# Fitting a Helical Minibinder to a Fibronectin Type-III Domain

A surface of strands and loops, with a few isoleucines scattered among serines, threonines and glutamines, poses a chemical problem. There is little hydrophobic area to bury, and every polar group a binder covers needs a substitute for the water it loses. Our target, a bacterial fibronectin type-III domain-containing protein, presents such a site.

Target sequence: MALTLNPASSSSATLSWVANTERDLAGYRVYRATSSGNYGAPIATIQGNITQYIASGLQFGTTYFFVVTAFDIAGNESTYSNEVSKSIF

The starting binder, 70 residues in two helices: TDERIQKLQAKLNKEAQKYVAEKRAALKAKSGKEADKLEAKIDKKFEKVRKQVLKENTELDAQIAKEEAQ

Co-folded model of the target and the binder:
């Protein structure tokens, strides 16, 4: 799954990804970290096939990393997407 | 600002949750060709909502960027 970062605003991160076409898709989870690869609990759980998320409340002077997963109706979660990063100035 | 983003995304997620629940219930209640028709109908309705809200997200993000440039 290909995750893209749209840099319209400087104080948020607008994440977009390619829609999952599987019939049993239940949604997506968005993860955020301040250290590459060190993700904890998701910052958002997105129901349905919605392929954009705006992460807000980001602190100036901090670099954030993001990945997204898909999950199905049975609760199976995919591996992480590619990681994207944004520094907040 | 951040509150506008969070309100819009909460509304979208709530609407999406409703359509996922409708689809799940419809597929349990029907089988075969009937399930396929009902699923397609639900998916078509949600695609309209999804496109509209993604457009609203994009417009809000652009508006925030404009405000930041001031």
């Amino acid at each position: 799954m290909a995750l893209t970062l749209n840099p319209a605003s400087s104080s948020s991160a607008t994440l977009s990804w390619v829609a999952n076409t599987e019939r049993d898709l239940a949604g997506y989870r968005v993860y955020r970290a301040t250290s590459s690869g060190n993700y904890g609990a998701p910052i958002a759980t997105i129901q349905g096939n919605i392929t954009q998320y705006i992460a807000s409340g980001l602190q100036f002077g901090t670099t954030y990393f993001f990945v997204v997963t898909a999950f199905d109706i049975a609760g199976n979660e995919s591996t992480y997407s590619n990681e994207v990063s944004k520094s907040i100035f | 600002t951040d509150e506008r983003i969070q309100k819009l995304q909460a509304k979208l997620n709530k609407e999406a949750q409703k359509y996922v629940a409708e689809k799940r219930a419809a597929l349990k209640a029907k089988s075969g060709k009937e399930a396929d028709k009902l699923e397609a109908k639900i998916d078509k309705k949600f695609e309209k909502v999804r496109k509209q809200v993604l457009k609203e997200n994009t417009e809000l993000d652009a508006q925030i960027a404009k405000e930041e440039a001031q």

All structures and outcomes here are computed, and none has been confirmed by experiment. Each mutant is built on and compared with the reference, meaning the best design so far. Mutations always refer to the binder.

## 1. R50N

Problem: Is it true, as my colleague thinks, that R50N binds more poorly than the starting reference?

Solution: Yes, the prediction agrees. Binder Arg50 only grazes target Asn49, Ile50 and Thr51, yet the mutant cannot be placed reliably on the target. Such faint contacts do not explain the loss.

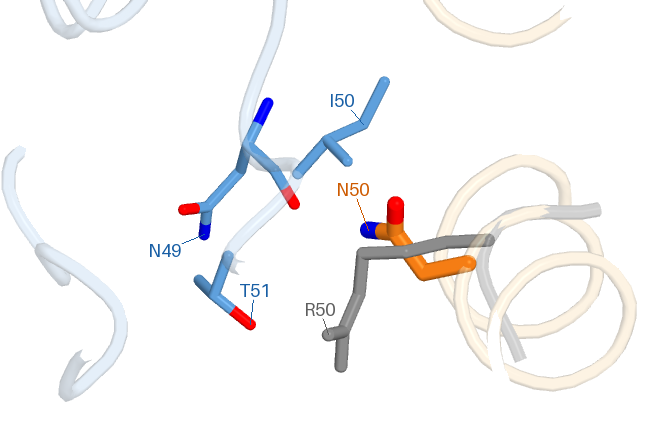
R50N overlaid on the reference pose, with the old side chain gray, the new one orange, and target Asn49, Ile50 and Thr51 blue. Each close-up shows one of several predicted models, with close polar atoms joined by dashes; a bond that most other predictions lack is treated as absent in the text.

## 2. L54M

Problem: Tell me if L54M compromises binding.

Solution: Yes, predicted binding is compromised. Binder Leu54 rests against target Gln52, whereas the mutant's placement is uncertain. A flexible methionine may fill this spot less well than a branched leucine.

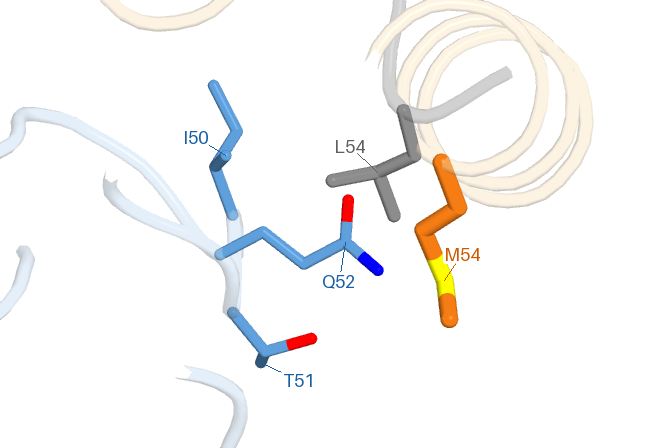
L54M beside target Ile50, Thr51 and Gln52.

## 3. D61E and E68F

Problem: Should D61E with E68F be avoided?

Solution: Yes, predicted binding drops sharply. In the reference, binder Asp61 hydrogen-bonds to target Thr14, and binder Glu68 to target Ser10 and Ser11. The mutant has no dependable pose. Phenylalanine cannot make those bonds and a longer acid may overshoot, but either mutation could be responsible.

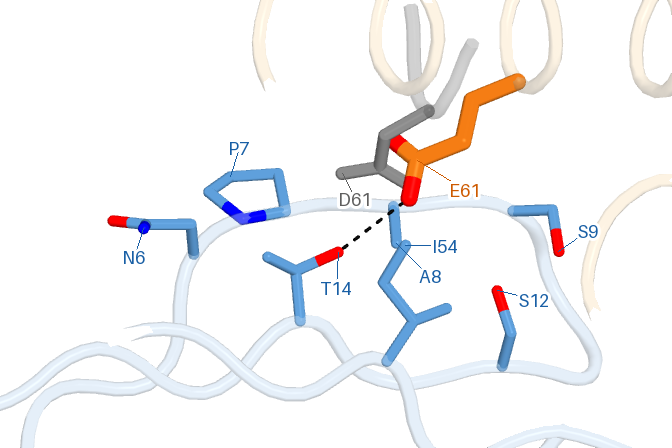
D61E near target Ala8, Ser9, Thr14 and Ile54.

## 4. F46M

Problem: My colleague expects F46M to bind more poorly than the reference. Do you agree?

Solution: No, it is predicted to bind far more strongly. Binder Phe46 lies against target Ile50, while Met46 meets target Gly48. Binder Val49, Asn13 and Leu27 gain contacts with target Ile50, Ile46 and Arg23, respectively, although binder Asp36 loses its salt bridge to that arginine. The slimmer side chain may let both helices settle closer. F46M is carried forward.

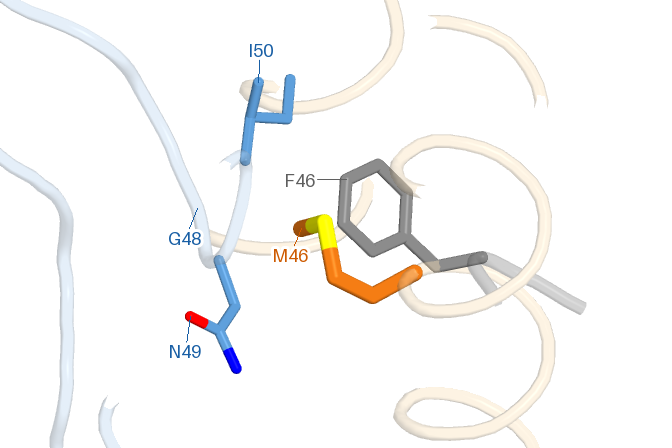
F46M beside target Gly48, Asn49 and Ile50.

## 5. V49M and E68H

Problem: Tell me if V49M with E68H compromises binding.

Solution: Yes, modelled binding weakens. Binder Met49 touches target Ile50 just as valine does, but His68 gives up glutamate's hold on target Ser9 and Ser10. Binder Ile64 also leaves target Ser9, and binder Lys23 loses its bond to the target Arg23 backbone. Releasing the serine loop is a plausible cause, though the mutations are not separated.

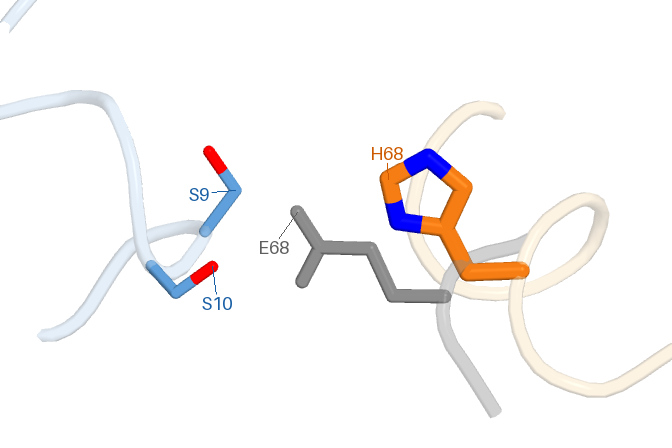
E68H beside target Ser9 and Ser10.

## 6. L12F

Problem: Should L12F be avoided?

Solution: No, it greatly boosts predicted binding. Leucine and phenylalanine both merely brush target Ile50, so direct contact does not explain the gain. Binder Met46 now reaches that isoleucine, while binder Asn13 leaves target Ile46. Perhaps the ring improves packing between the helices. L12F joins the reference.

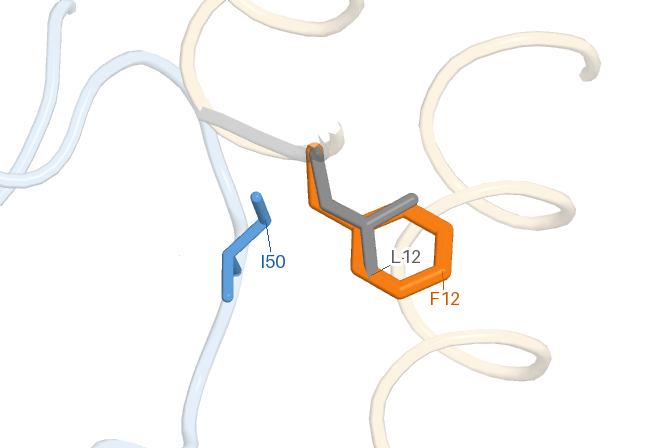
L12F near target Ile50.

## 7. I5E and L54V

Problem: Is my colleague justified in thinking that I5E with L54V binds more poorly?

Solution: Yes, predicted binding is much poorer. Binder Glu5 adds a hydrogen bond to target Ser56 but puts a charge against target Ile54, from which binder Gln9 detaches. Shortening binder Leu54 to valine nearly removes its contact with target Gln52. Both mutations may erode packing along this strand.

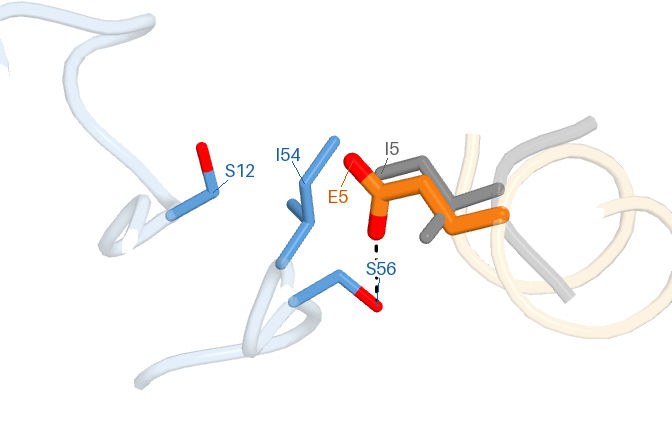
I5E near target Ser12, Ile54 and Ser56.

## 8. V20F

Problem: Tell me if V20F compromises binding.

Solution: Yes, severely, according to the prediction. Binder Phe20 keeps valine's contact with target Ala26 and adds target Ile73, and the binder's Asp36 salt bridge returns. However, binder Asn13 loses its hydrogen bonds to the backbone of target Thr45 and Gln47. The bulky ring may lever the first helix off that strand.

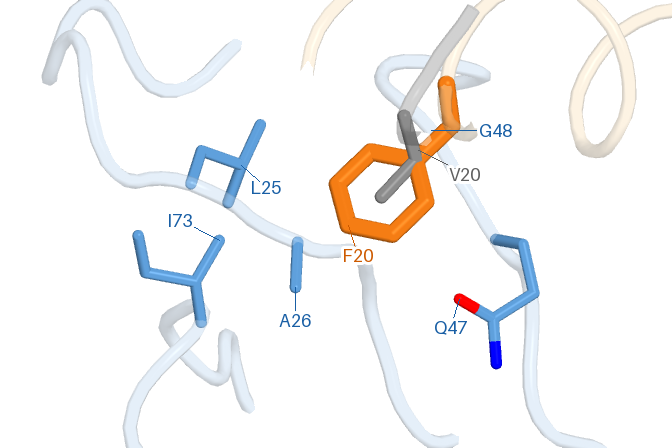
V20F near target Ala26, Gln47 and Ile73.

## 9. D2E and E68D

Problem: Should D2E with E68D be avoided?

Solution: Yes, computed binding falls steeply. Binder Glu2 bonds to the backbone of target Gly57, which aspartate hardly reaches. Binder Asp68 still bonds to target Ser10 and Ser11 but loses glutamate's packing against Ser9. The contacts, mostly gains, do not account for so large a loss.

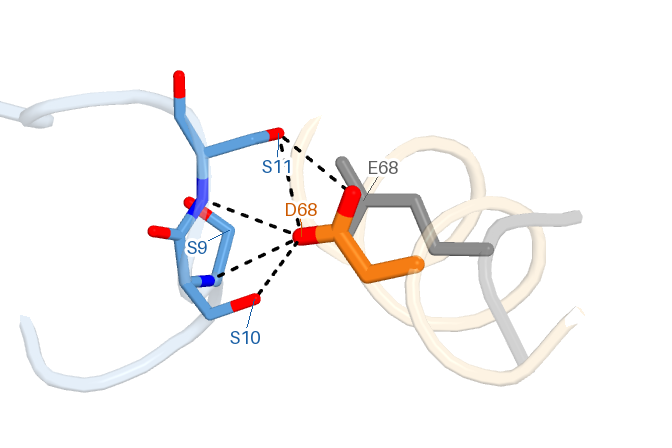
E68D beside target Ser9, Ser10 and Ser11.

## 10. D61F

Problem: My colleague suspects that D61F binds more poorly. What is your opinion?

Solution: The prediction backs your colleague by a wide margin. Binder Phe61 lies against target Ala8, Thr14 and Ile54 but sacrifices aspartate's hydrogen bond to Thr14. Binder Ile64 and Glu68 also lose contacts with the target's serine loop, suggesting that the ring displaces the end of the helix.

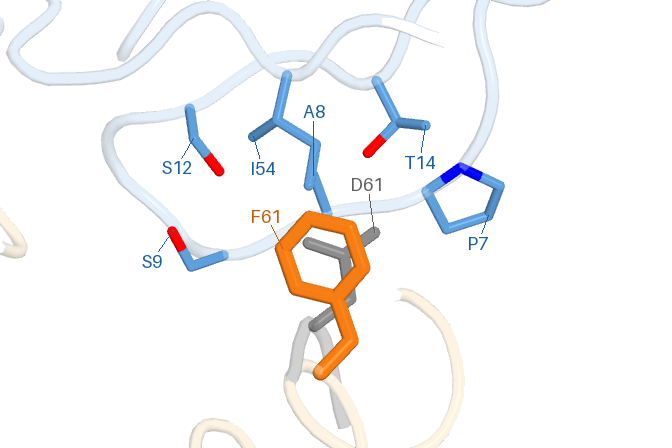
D61F near target Ala8, Thr14 and Ile54.

## 11. L27R and I64N

Problem: Tell me if L27R with I64N compromises binding.

Solution: Yes, predicted binding suffers badly, and no trustworthy pose emerges. In the reference, binder Leu27 touches target Arg23 and Asp24, and binder Ile64 touches target Ser9. Repulsion between arginines, lost nonpolar packing or both could be at fault.

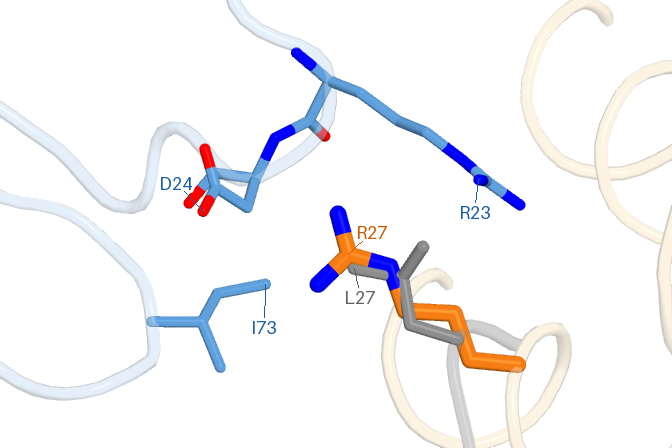
L27R overlaid on the reference pose, near target Arg23, Asp24 and Ile73.

## 12. D2K

Problem: Should D2K be avoided?

Solution: Yes, expected binding drops greatly. Both side chains only skim target Ser56 and Gly57. Binder Gln9 loses packing against target Ile54 while other contacts appear, so the interface offers no clear explanation. Acids often stabilize a helix's amino end, which may matter here.

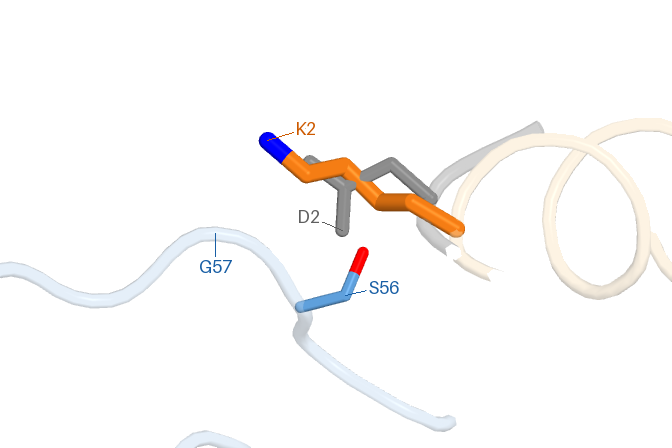
D2K near target Ser56 and Gly57.

## 13. Q9Y

Problem: Is it true, as my colleague thinks, that Q9Y binds more poorly?

Solution: Yes, far more poorly in the prediction. Binder Gln9 lies across target Tyr53 and Ile54, bonding to the latter's backbone. Tyrosine keeps the Tyr53 contact but bonds to the target Gln52 backbone instead, and binder Met46 leaves target Ile50. Glutamine's amide appears better matched to this strand edge.

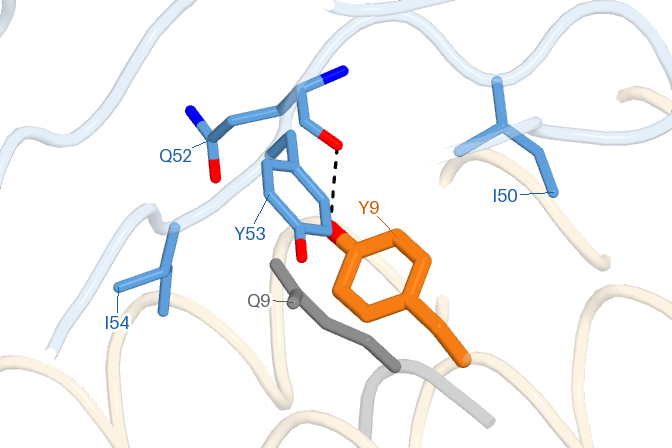
Q9Y beside target Gln52, Tyr53 and Ile54.

## 14. V53H

Problem: Tell me if V53H compromises binding.

Solution: No, predicted binding is about the same. Binder His53 keeps valine's contact with target Ile50 and adds target Gln52, which binder Leu54 releases. Gains and losses elsewhere may also cancel. The reference keeps valine.

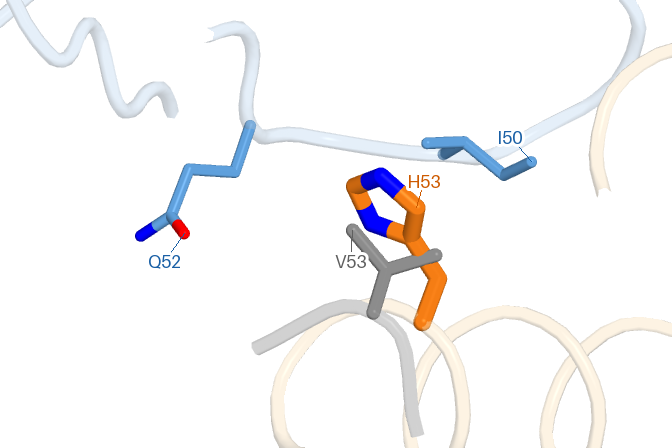
V53H beside target Ile50 and Gln52.

## 15. N13D and M46F

Problem: Should N13D with M46F be avoided?

Solution: Yes, modelled binding plunges and the pose becomes uncertain. Binder Asn13 bonds to the backbone of target Thr45 and Gln47, and aspartate lacks its hydrogen-bond donor. Binder Met46, which spans target Gly48 to Ile50, reverts to the ring that fares worse earlier. The share owed to N13D is therefore unknown.

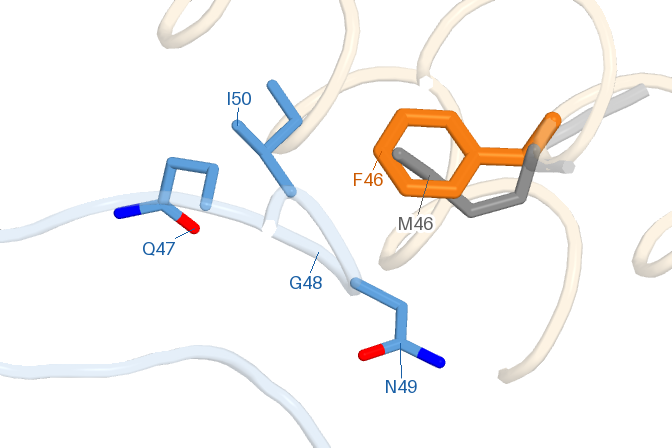
M46F overlaid on the reference pose, near target Gln47, Gly48, Asn49 and Ile50.

## 16. E39L and R50N

Problem: My colleague thinks E39L with R50N binds more poorly. Is that so?

Solution: No, it is predicted to bind more strongly. Binder Leu39 packs against target Arg23 in place of glutamate's salt bridge. Where binder Arg50 leans on target Asn49 and Thr51, Asn50 touches target Ile50 and bonds to both the backbone and side chain of Thr51. Binder Lys23 gains a bond to the target Leu25 backbone, though some packing is lost elsewhere.

R50N alone lowers predicted binding in the starting design, so either its surroundings matter or E39L outweighs it. Both mutations are carried forward.

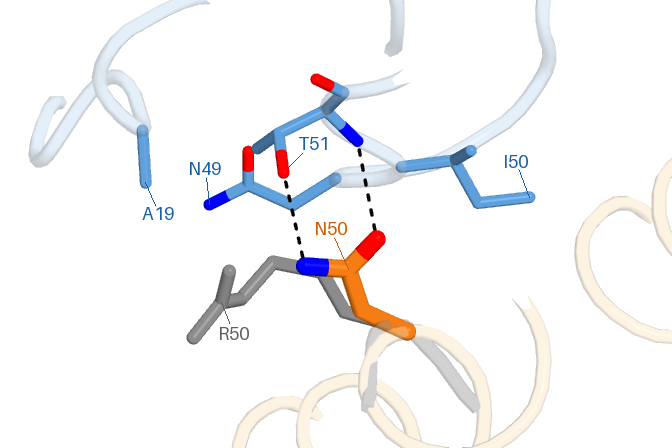
R50N near target Asn49, Ile50 and Thr51.

## 17. K23R and A35M

Problem: Tell me if K23R with A35M compromises binding.

Solution: Yes, predicted binding is heavily compromised, despite some new packing elsewhere. Binder Lys23 bonds to the backbone of target Arg23 and Leu25 and touches target Ile73. Its replacement engages only target Arg23. Binder position 35 scarcely reaches the target either way, so suspicion falls on K23R, without proof.

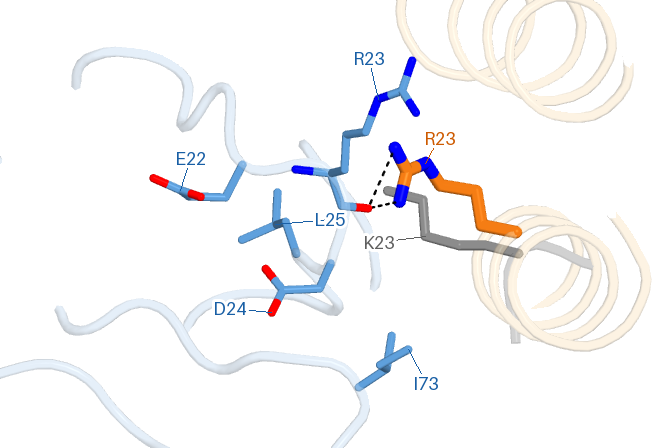
K23R near target Arg23, Leu25 and Ile73.

## 18. E68P

Problem: Should E68P be avoided?

Solution: Yes, computed binding drops. Binder Glu68 touches target Ser9 and bonds to Ser10 and Ser11. Proline makes no lasting contact, and binder Ile64 also leaves the loop. The missing carboxylate, and perhaps a disturbed helix end, could explain this.

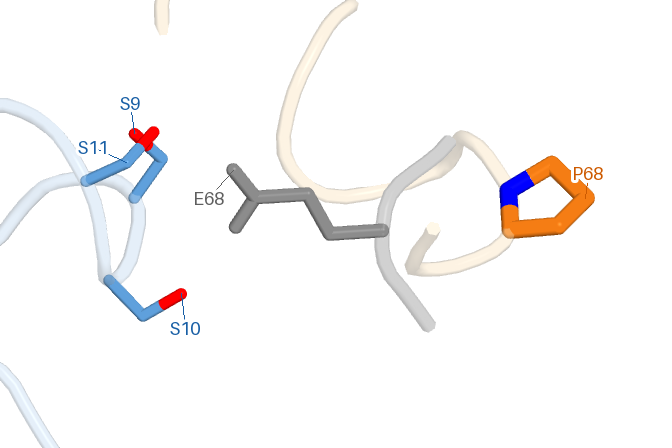
E68P beside target Ser9, Ser10 and Ser11.

## 19. Q17N and K23R

Problem: Does Q17N with K23R bind more poorly, as my colleague believes?

Solution: Yes, predicted binding is far weaker. Binder Asn17 keeps glutamine's contact with target Gln47, but the new arginine again loses lysine's contacts with target Leu25 and Ile73. The repetition suggests that a compact ammonium group suits this loop better than a broad guanidinium, although K23R is never tested alone.

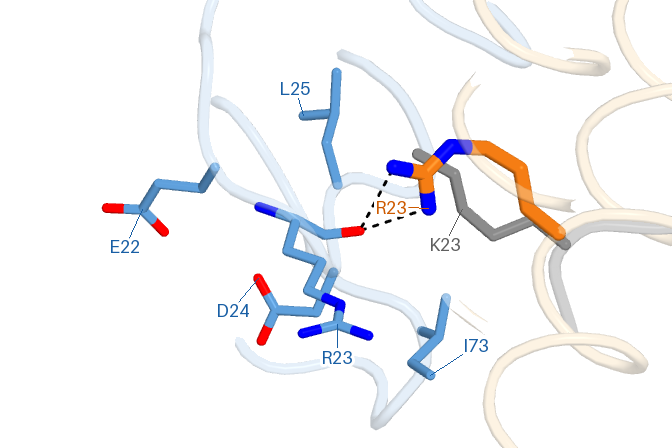
K23R with target Glu22, Arg23, Asp24, Leu25 and Ile73.

## What this target wants

The best design is mutant 16, which carries L12F, E39L, F46M and R50N. Its interface is modelled with confidence, and it is predicted to bind far better than the start.

Its sequence: TDERIQKLQAKFNKEAQKYVAEKRAALKAKSGKEADKLLAKIDKKMEKVNKQVLKENTELDAQIAKEEAQ

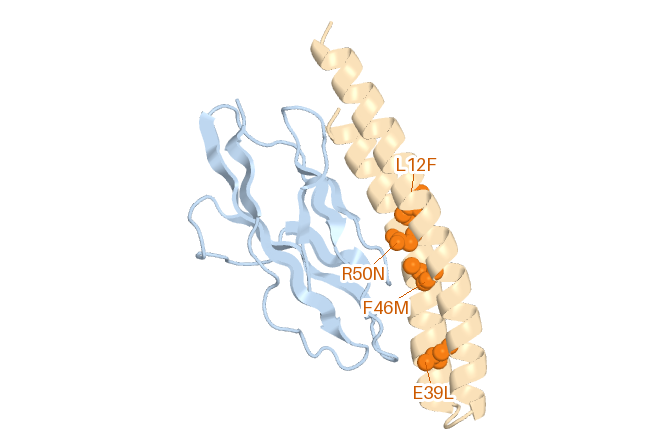
The final complex, with the target pale blue, the binder pale orange and the side chains that differ from the start as orange spheres.

Along the binder's first helix, the predictions favor polar side chains that reach the target's backbone: Gln9 for target Ile54, Asn13 for target Thr45 and Gln47, and Lys23 for target Arg23 and Leu25. Nonpolar binder Ile5 and compact Val20 pack alongside them. The evidence for positions 5, 13 and 23 comes only from paired mutations. Binder Phe12 and Asp2 are favored despite minimal target contact.

On the second helix, the predictions strongly favor flexible Met46 over phenylalanine beside target Gly48. Binder Leu39 and Asn50 are favored as a pair, facing target Arg23 and Thr51. Binder Leu54 suits target Gln52, while position 53 accepts valine or histidine. The binder's acids Asp61 and Glu68 supply hydrogen bonds to target Thr14 and the serine loop.

The predictions argue against aromatic rings at binder positions 9, 20, 46 and 61, lysine at 2, loss of the carboxylate at 68, and probably arginine at 23. On this surface, they tend to favor keeping well-placed hydrogen bonds over adding contact through bulk.